The binder covered a patch of helices and loops near the C-terminal end of a xylose isomerase-like TIM barrel from the PVC group, where aromatic and aliphatic side chains lay among charged residues and exposed backbone. An 85-residue minibinder, it met this surface with its first two helices. All the complexes described here were modeled, and the binding outcomes drawn from them are predictions, not measurements.

Target sequence: MRRRDFLYRTTALLAATVIPSRFLAANSGKTLRVPLGLDGYSLRGMKWKATSLIKFAAEQKLDAVLLNGLNYFKSLEDSHLLSLKELANKANMRIYVGAGGICERSASFSNEHGDAKMLLAKGIHVAKTVGSPVVNVRIGSINDRYSEGGIESRIAESIKVLKALKSRALDAGVKFGFENHAGDLRSEEVLALIQEVGTDVCGSMLDPGNALWSMEDPMQHVQTLGPYAVCSSIRDYTVWQSAEGATFQWTAIGEGLMDAPAYVNHLATQCPGVPLFVETISNSQRPIPYLEDEFWEGFPNLKAKGIIGFLRLCRQGHAMDVDKPEAGADQDEFDQQHQRSQFLKSIAYLRKHCDAGLAQP

Starting binder: SDNEEIENLLEQMEDLEKYLAEILENIKEEDYTDEFEVLKIMFRHVEKRFYKFAKEGKVTKEQLAKFLYLEERILELIEKIEKAM

Predicted structure:
Amino acid sequence: MRRRDFLYRTTALLAATVIPSRFLAANSGKTLRVPLGLDGYSLRGMKWKATSLIKFAAEQKLDAVLLNGLNYFKSLEDSHLLSLKELANKANMRIYVGAGGICERSASFSNEHGDAKMLLAKGIHVAKTVGSPVVNVRIGSINDRYSEGGIESRIAESIKVLKALKSRALDAGVKFGFENHAGDLRSEEVLALIQEVGTDVCGSMLDPGNALWSMEDPMQHVQTLGPYAVCSSIRDYTVWQSAEGATFQWTAIGEGLMDAPAYVNHLATQCPGVPLFVETISNSQRPIPYLEDEFWEGFPNLKAKGIIGFLRLCRQGHAMDVDKPEAGADQDEFDQQHQRSQFLKSIAYLRKHCDAGLAQP
Amino acid sequence: SDNEEIENLLEQMEDLEKYLAEILENIKEEDYTDEFEVLKIMFRHVEKRFYKFAKEGKVTKEQLAKFLYLEERILELIEKIEKAM
Repeated sequence: MRRRDFLYRTTALLAATVIPSRFLAANSGKTLRVPLGLDGYSLRGMKWKATSLIKFAAEQKLDAVLLNGLNYFKSLEDSHLLSLKELANKANMRIYVGAGGICERSASFSNEHGDAKMLLAKGIHVAKTVGSPVVNVRIGSINDRYSEGGIESRIAESIKVLKALKSRALDAGVKFGFENHAGDLRSEEVLALIQEVGTDVCGSMLDPGNALWSMEDPMQHVQTLGPYAVCSSIRDYTVWQSAEGATFQWTAIGEGLMDAPAYVNHLATQCPGVPLFVETISNSQRPIPYLEDEFWEGFPNLKAKGIIGFLRLCRQGHAMDVDKPEAGADQDEFDQQHQRSQFLKSIAYLRKHCDAGLAQP
Repeated sequence: SDNEEIENLLEQMEDLEKYLAEILENIKEEDYTDEFEVLKIMFRHVEKRFYKFAKEGKVTKEQLAKFLYLEERILELIEKIEKAM
């Protein structure tokens, strides 16, 4: 048995965790309902901050809101953060937060909040103060597989940052949610990182739609990381064969290839109580040029078993057009209306077909 | 380490051989055109990387023997698959 196979079997047995009392009271039956949430990025065209996102989520009777970057906060002062916690509590919602990229080697790293350790320390404090059980972090994007030192050096650098702040996170009662973001990591790479940092403080911020960037079947991604999930954010997708390999596009949930009921059931059983955050990124196509030799330079250690599911998924899809505004129409207004529509459509599908959400409208 | 990378390349070769064999076994029942093209590309990249280590004198006799065996197997499978398509 390979080390990776052993870890998957052992980890599946260790996935059972204590669920917060609020969720336990709501989910005493055989199949636990999954809390349903808004990932604020779904409504990015609105340029809303935390207060507006929480109010919108409350209007939709959602169970949680994910503010996956410090840019969602008008202020990081404790008085503002506590007011957001109170606002969410009044709506029976929990706030989840992210700090963003913590890898200084990534071109996507922002020094707005200092170096990576300063950023992460600030993220831990924000999470504690608003009542988030996690602070989500990431490396960067698929470009980090091709830059000097590749993804391995960036994994190593990120592990150092997380270990340096491990005691602070534990003292705050906050776990790191490590996100696979925009093609930077495959599930096996996230798993190795989590285990090196320690599962006592680090789990997955499970983003299976991003698996497509790195030629991984999103459902297989969920099977690998689900037992380690401390947060999740999803979208539906289609993927099809194209001239240079494949192209994928994200869709509203229910309009793509995702078996949403199977995904929700897997999340509910493997990591009870972790919210299902919806992050719609419709109208965005991405090429996956796996027929071009240069593409493989970013994946020097990838095995055939890691891509077969993706290739089969590519045969199931069909090309889609992106929705565009009429000539002369305001692009910002179109984006706002389209993003709202795609999010609302997605949560309706999840409620109707997957019995998702603790609060039923 | 270099040795860990070389052992990983050998594991990639074993994995390629396995899936090419599965394609050949099932070639009459399903269309594997895309998988086959991708596996050939992966094989070429694994070969390139392994021979770079070999050129640098970093590969043991045992590692080279294993690689050459798998390489021959993979080339035979590719030929058979091409004939079956």

Binder helix 1 ran along target P300 to K305, while helix 2 lay across target Y290, L291, W296 and L311. Each candidate was compared with the incumbent, the best design up to that point. Below, residues numbered above 200 belong to the target, and the rest to the binder.

Y19F+I41R was computed to be unfavorable. On helix 1, F19 kept the tyrosine's contacts with target A304, K305 and I308. On helix 2, R41 still rested against L291 and W296, and it added a salt bridge to D293 and a hydrogen bond to the L291 backbone. The binder shifted, however, costing H45 its bond to the D293 backbone and moving D34 from Y290 to Q241. A charge may have suited this hydrophobic spot poorly, though neither substitution was tested alone.

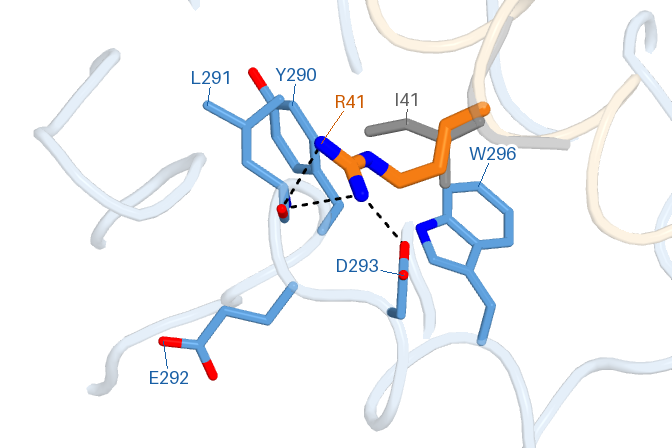
I41R beside target L291, D293 and W296, with the old side chain in gray, the new one in orange and target residues in blue. Here and below, any dashes link polar atoms that lie close in one sampled model; the text follows the consensus of the predictions, so the two can differ.

E11D+M42V came out as strongly unfavorable in the computation. D11, on helix 1, preserved the salt bridge to target K303. On helix 2, M42 had reached W296, K303, A304 and I307, whereas the short, branched valine met only W296, and the binder moved. That lost packing was the likelier cause.

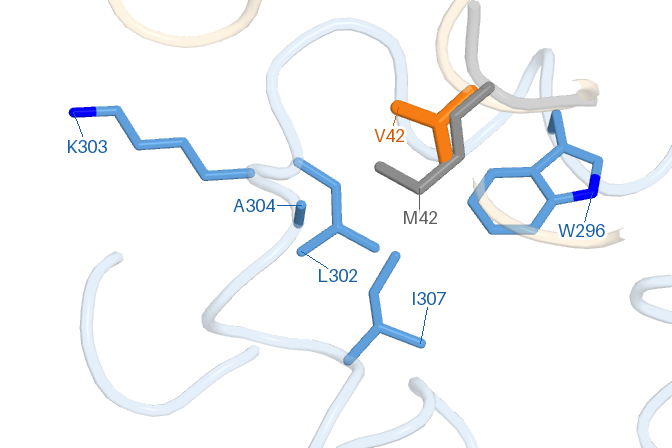
M42V among target W296, K303, A304 and I307.

For Q12R+Y19S, both on helix 1, the computed effect was unfavorable. R12 retained the glutamine's hydrogen bonds to the backbone of target P300 and L302. S19 only grazed A304 and K305 and no longer reached I308, all of which the tyrosine had covered. As the binder resettled, K48 gained a salt bridge to D293 and H45 lost its backbone bond there. Removing the aromatic ring plausibly did the harm, but the pair left this unresolved.

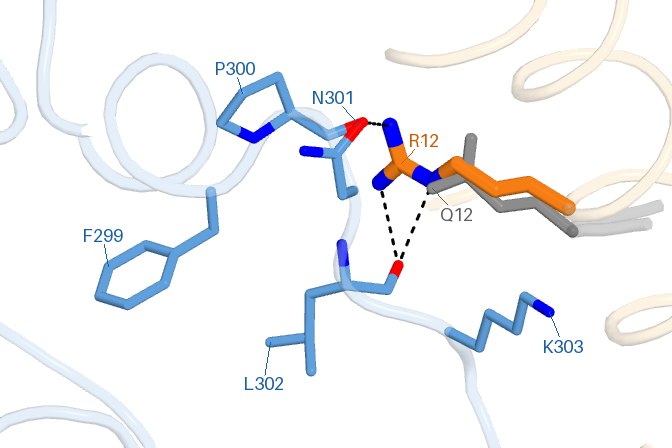
Q12R next to target P300, N301 and L302.

The helix 2 pair V38M+M42V was computed to be highly unfavorable. V38 had sat among target Y290, W296 and L311, a turn away from M42. The candidate could not be placed reliably on the target, so its new contacts were unknown.

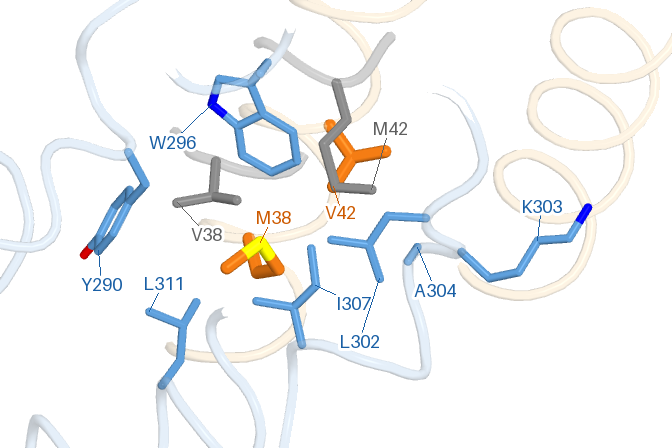
V38M+M42V with target Y290, W296, A304, I307 and L311.

M42V alone was also computed to be strongly unfavorable, again without a trustworthy binding geometry. This substitution was therefore enough to cause a large loss, and could account for both earlier pairs that contained it. The long, flexible methionine probably filled space between target W296 and I307 that valine could not span.

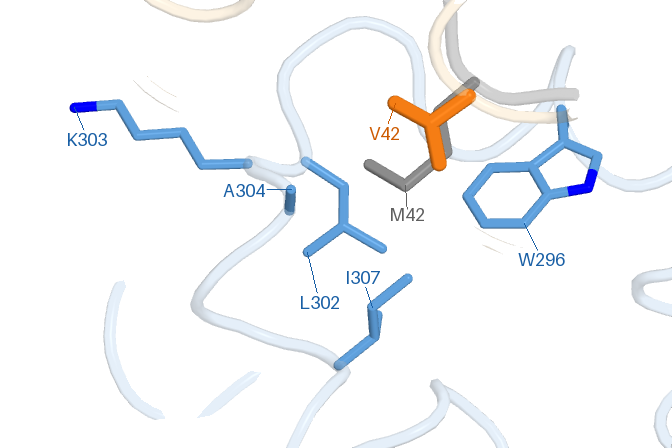
M42V facing target W296 and the stretch from L302 to A304, with I307.

D15L, on helix 1, was unfavorable by computation. The aspartate had accepted hydrogen bonds from the backbone of target A304 and K305, at the start of a helix. Leucine touched K303 and K305 but could not form those bonds, and in the shifted complex binder L39 parted from A304. The added hydrophobic bulk apparently did not compensate.

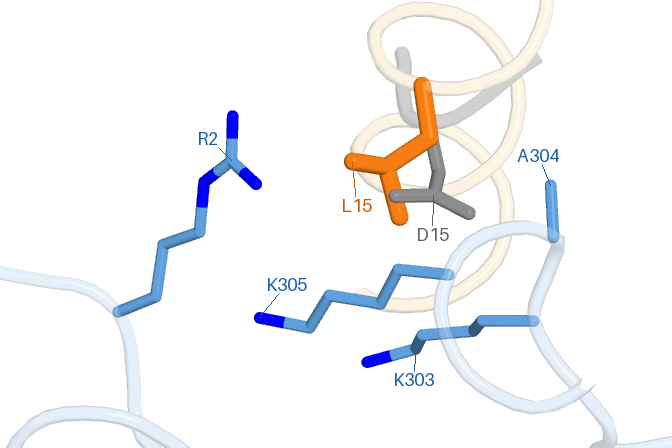
D15L alongside target K303, A304 and K305.

The computed result for H45Y was unfavorable. From helix 2, the histidine had leaned on target D293 and W296 and hydrogen-bonded to the D293 backbone. Tyrosine kept W296 and reached E297 but let go of D293, suggesting that the larger ring could not put a donor in the same place.

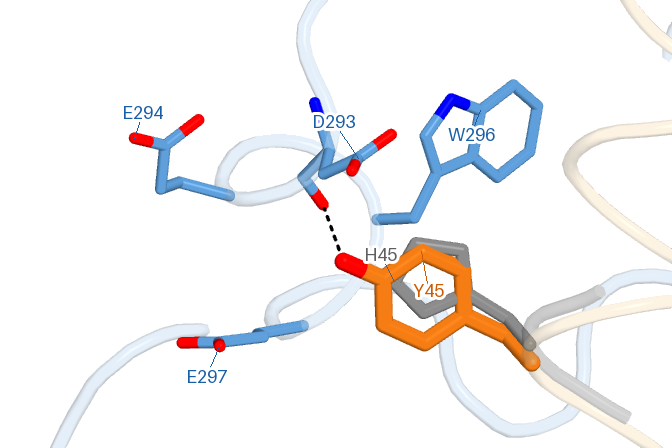
H45Y near target D293, W296 and E297.

R44K was computed to be roughly neutral, and the starting design remained the incumbent. Lysine maintained the salt bridge from helix 2 to target D293. Binder D34 traded Y290 for Q241, as it had in several unfavorable candidates, so that exchange alone was unlikely to explain their losses.

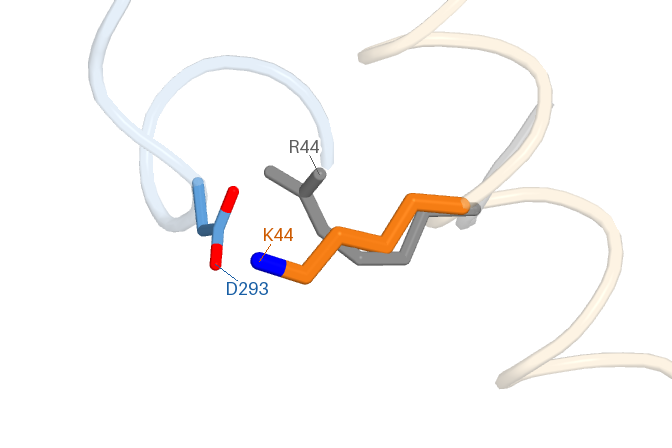
R44K opposite target D293.

On helix 1, Q12Y+L16V was computed to be unfavorable. Y12 lay along target N301, L302 and K303 and kept the glutamine's backbone bond to L302, but not the one to P300. L16 had brushed A304, while V16 made no lasting contact, and binder L39 also came away from A304. Either the missing bond or the thinner packing could have been responsible.

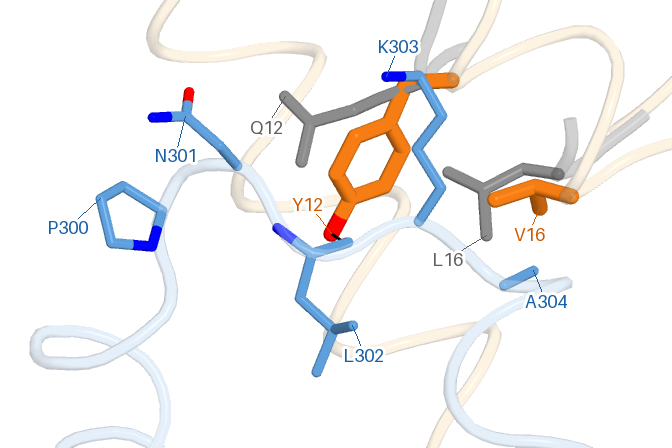
Q12Y+L16V along target P300 to A304.

D15P+D34N was computed to be favorable and became the incumbent. P15, on helix 1, gave up the aspartate's backbone bonds and only skimmed target K303 to K305. N34, on helix 2, kept the contact and hydrogen bond with Y290 and also settled against Q241. The binder shifted, and its loop residue E30 gained a salt bridge to R315, while the bonds from N8 to N301 and Q12 to L302 and the contact of L39 with A304 disappeared. With so much lost, and proline usually costly within a helix, the contacts did not readily explain the gain, and neither substitution could be credited alone.

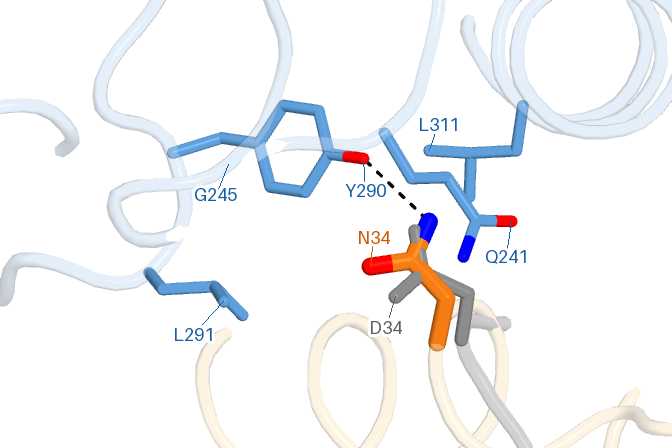
D34N with target Q241, Y290 and L291.

Against this new incumbent, N34T+E37L on helix 2 was computed to be markedly unfavorable. T34 still touched target Y290, but its hydrogen bond went to Q241 instead. L37 rested on L291, which the glutamate had scarcely reached, and binder H45 lost its bond to the D293 backbone. These modest changes did not clearly account for so large a drop.

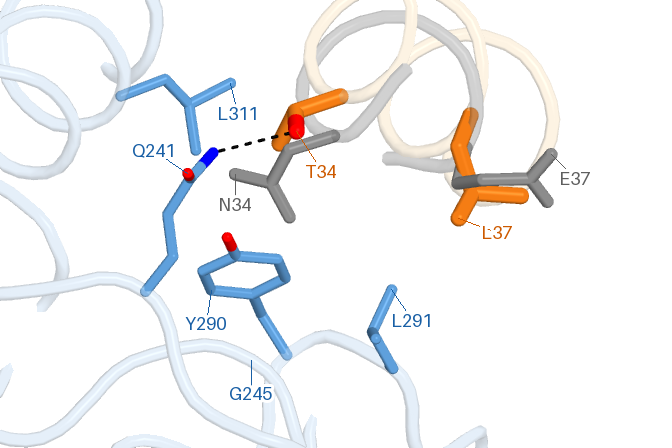
N34T+E37L beside target Q241, Y290 and L291.

N34W+I41M, also on helix 2, had a strongly unfavorable computed effect. W34 spread over target Q241, Y290 and L291, bonding to Q241 in place of Y290. M41 kept the isoleucine's partners, L291 and W296, and extended to Y290, E292 and D293. Broader contact thus brought no benefit. The larger side chains may have fitted awkwardly, but the contacts showed no clear cause.

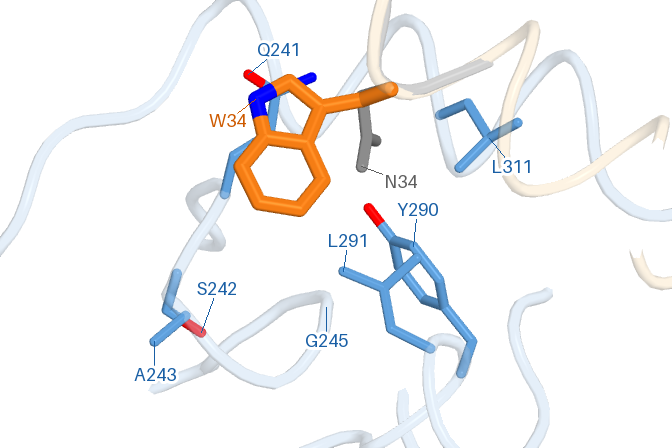
N34W among target Q241, S242, Y290 and L291.

With P15G, the computed outcome was essentially unchanged, so proline stayed. Glycine retained only a faint touch on target A304, where proline had skimmed K303 to K305, and binder M42 lost contact with A304. The proline ring itself seemed to contribute little to this incumbent.

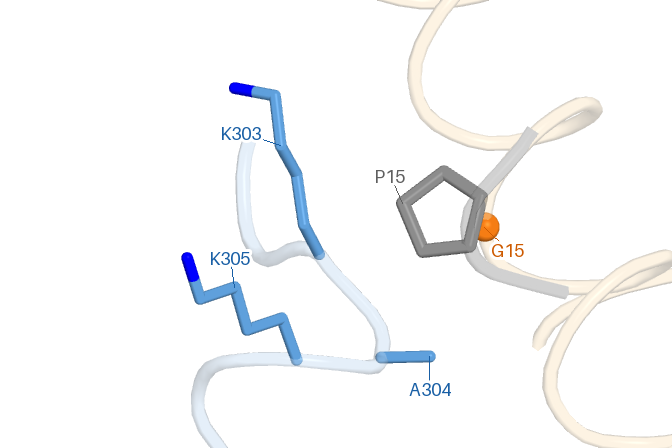
P15G next to target K303, A304 and K305.

E35D was computed to be favorable and was carried forward. Like the glutamate, D35 on helix 2 lay against target L311 and R315 and formed a salt bridge with R315. Elsewhere, binder P15 gained firmer contact with K303, L16 with A304 and V38 with I307, while Y19 left A304 and K305 and N34 lost its bond to Y290. Holding the same charge on a side chain one methylene shorter may have let the helices sit more snugly.

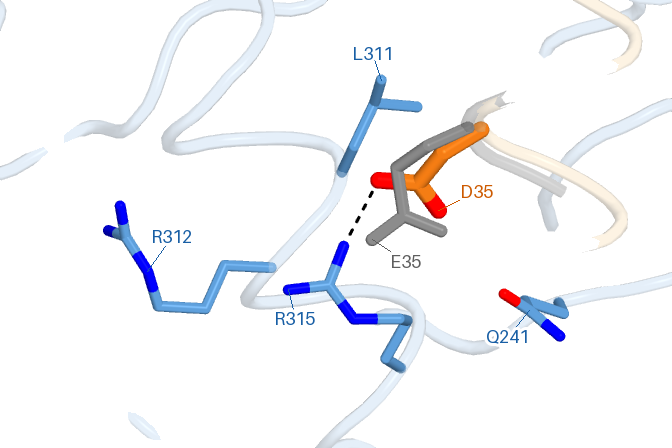
E35D facing target L311, R312 and R315.

R44H was about neutral in the computation, leaving the incumbent in place. The histidine on helix 2 lost the salt bridge to target D293 and found no stable partner, while binder N34 regained its bond to Y290. The bridge appeared dispensable, unless the restored bond offset its loss.

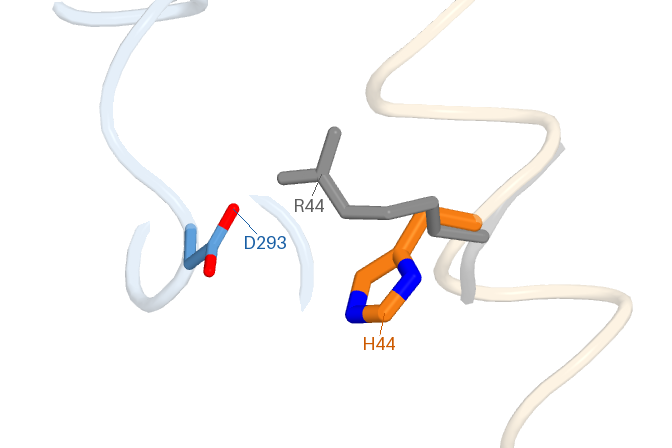
R44H near target D293.

The best design overall was D15P+D34N+E35D, computed to be far more favorable than the start and modeled with a confident interface.

Final binder: SDNEEIENLLEQMEPLEKYLAEILENIKEEDYTNDFEVLKIMFRHVEKRFYKFAKEGKVTKEQLAKFLYLEERILELIEKIEKAM

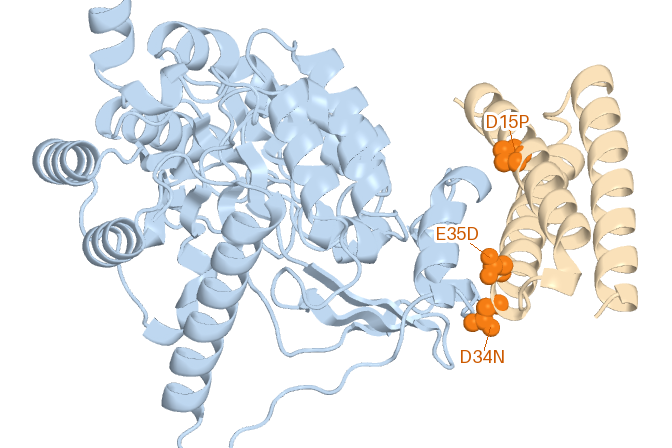
The whole final complex, with the target in pale blue, the binder in pale orange and the side chains of D15P+D34N+E35D as orange spheres.

The predictions favored a binder whose helix 2 covered the hydrophobic patch around target W296 with V38, I41 and M42. The clearest preference was for a long nonpolar side chain at 42, followed by a histidine at 45 able to bond to the D293 backbone. Toward target R315 they favored acidic partners, with aspartate preferred to glutamate at 35 and E30 adding a salt bridge. Paired substitutions suggested, less firmly, keeping glutamine at 12, an aromatic ring at 19 against I308, asparagine at 34 and isoleucine at 41. Position 44 tolerated lysine or histidine, and position 15 did about equally well with proline or glycine alongside N34. The substitutions to avoid were valine at 42 above all, then leucine at 15 and tyrosine at 45, along with the tested pairs that enlarged residue 12 or 41 or replaced N34 with threonine or tryptophan.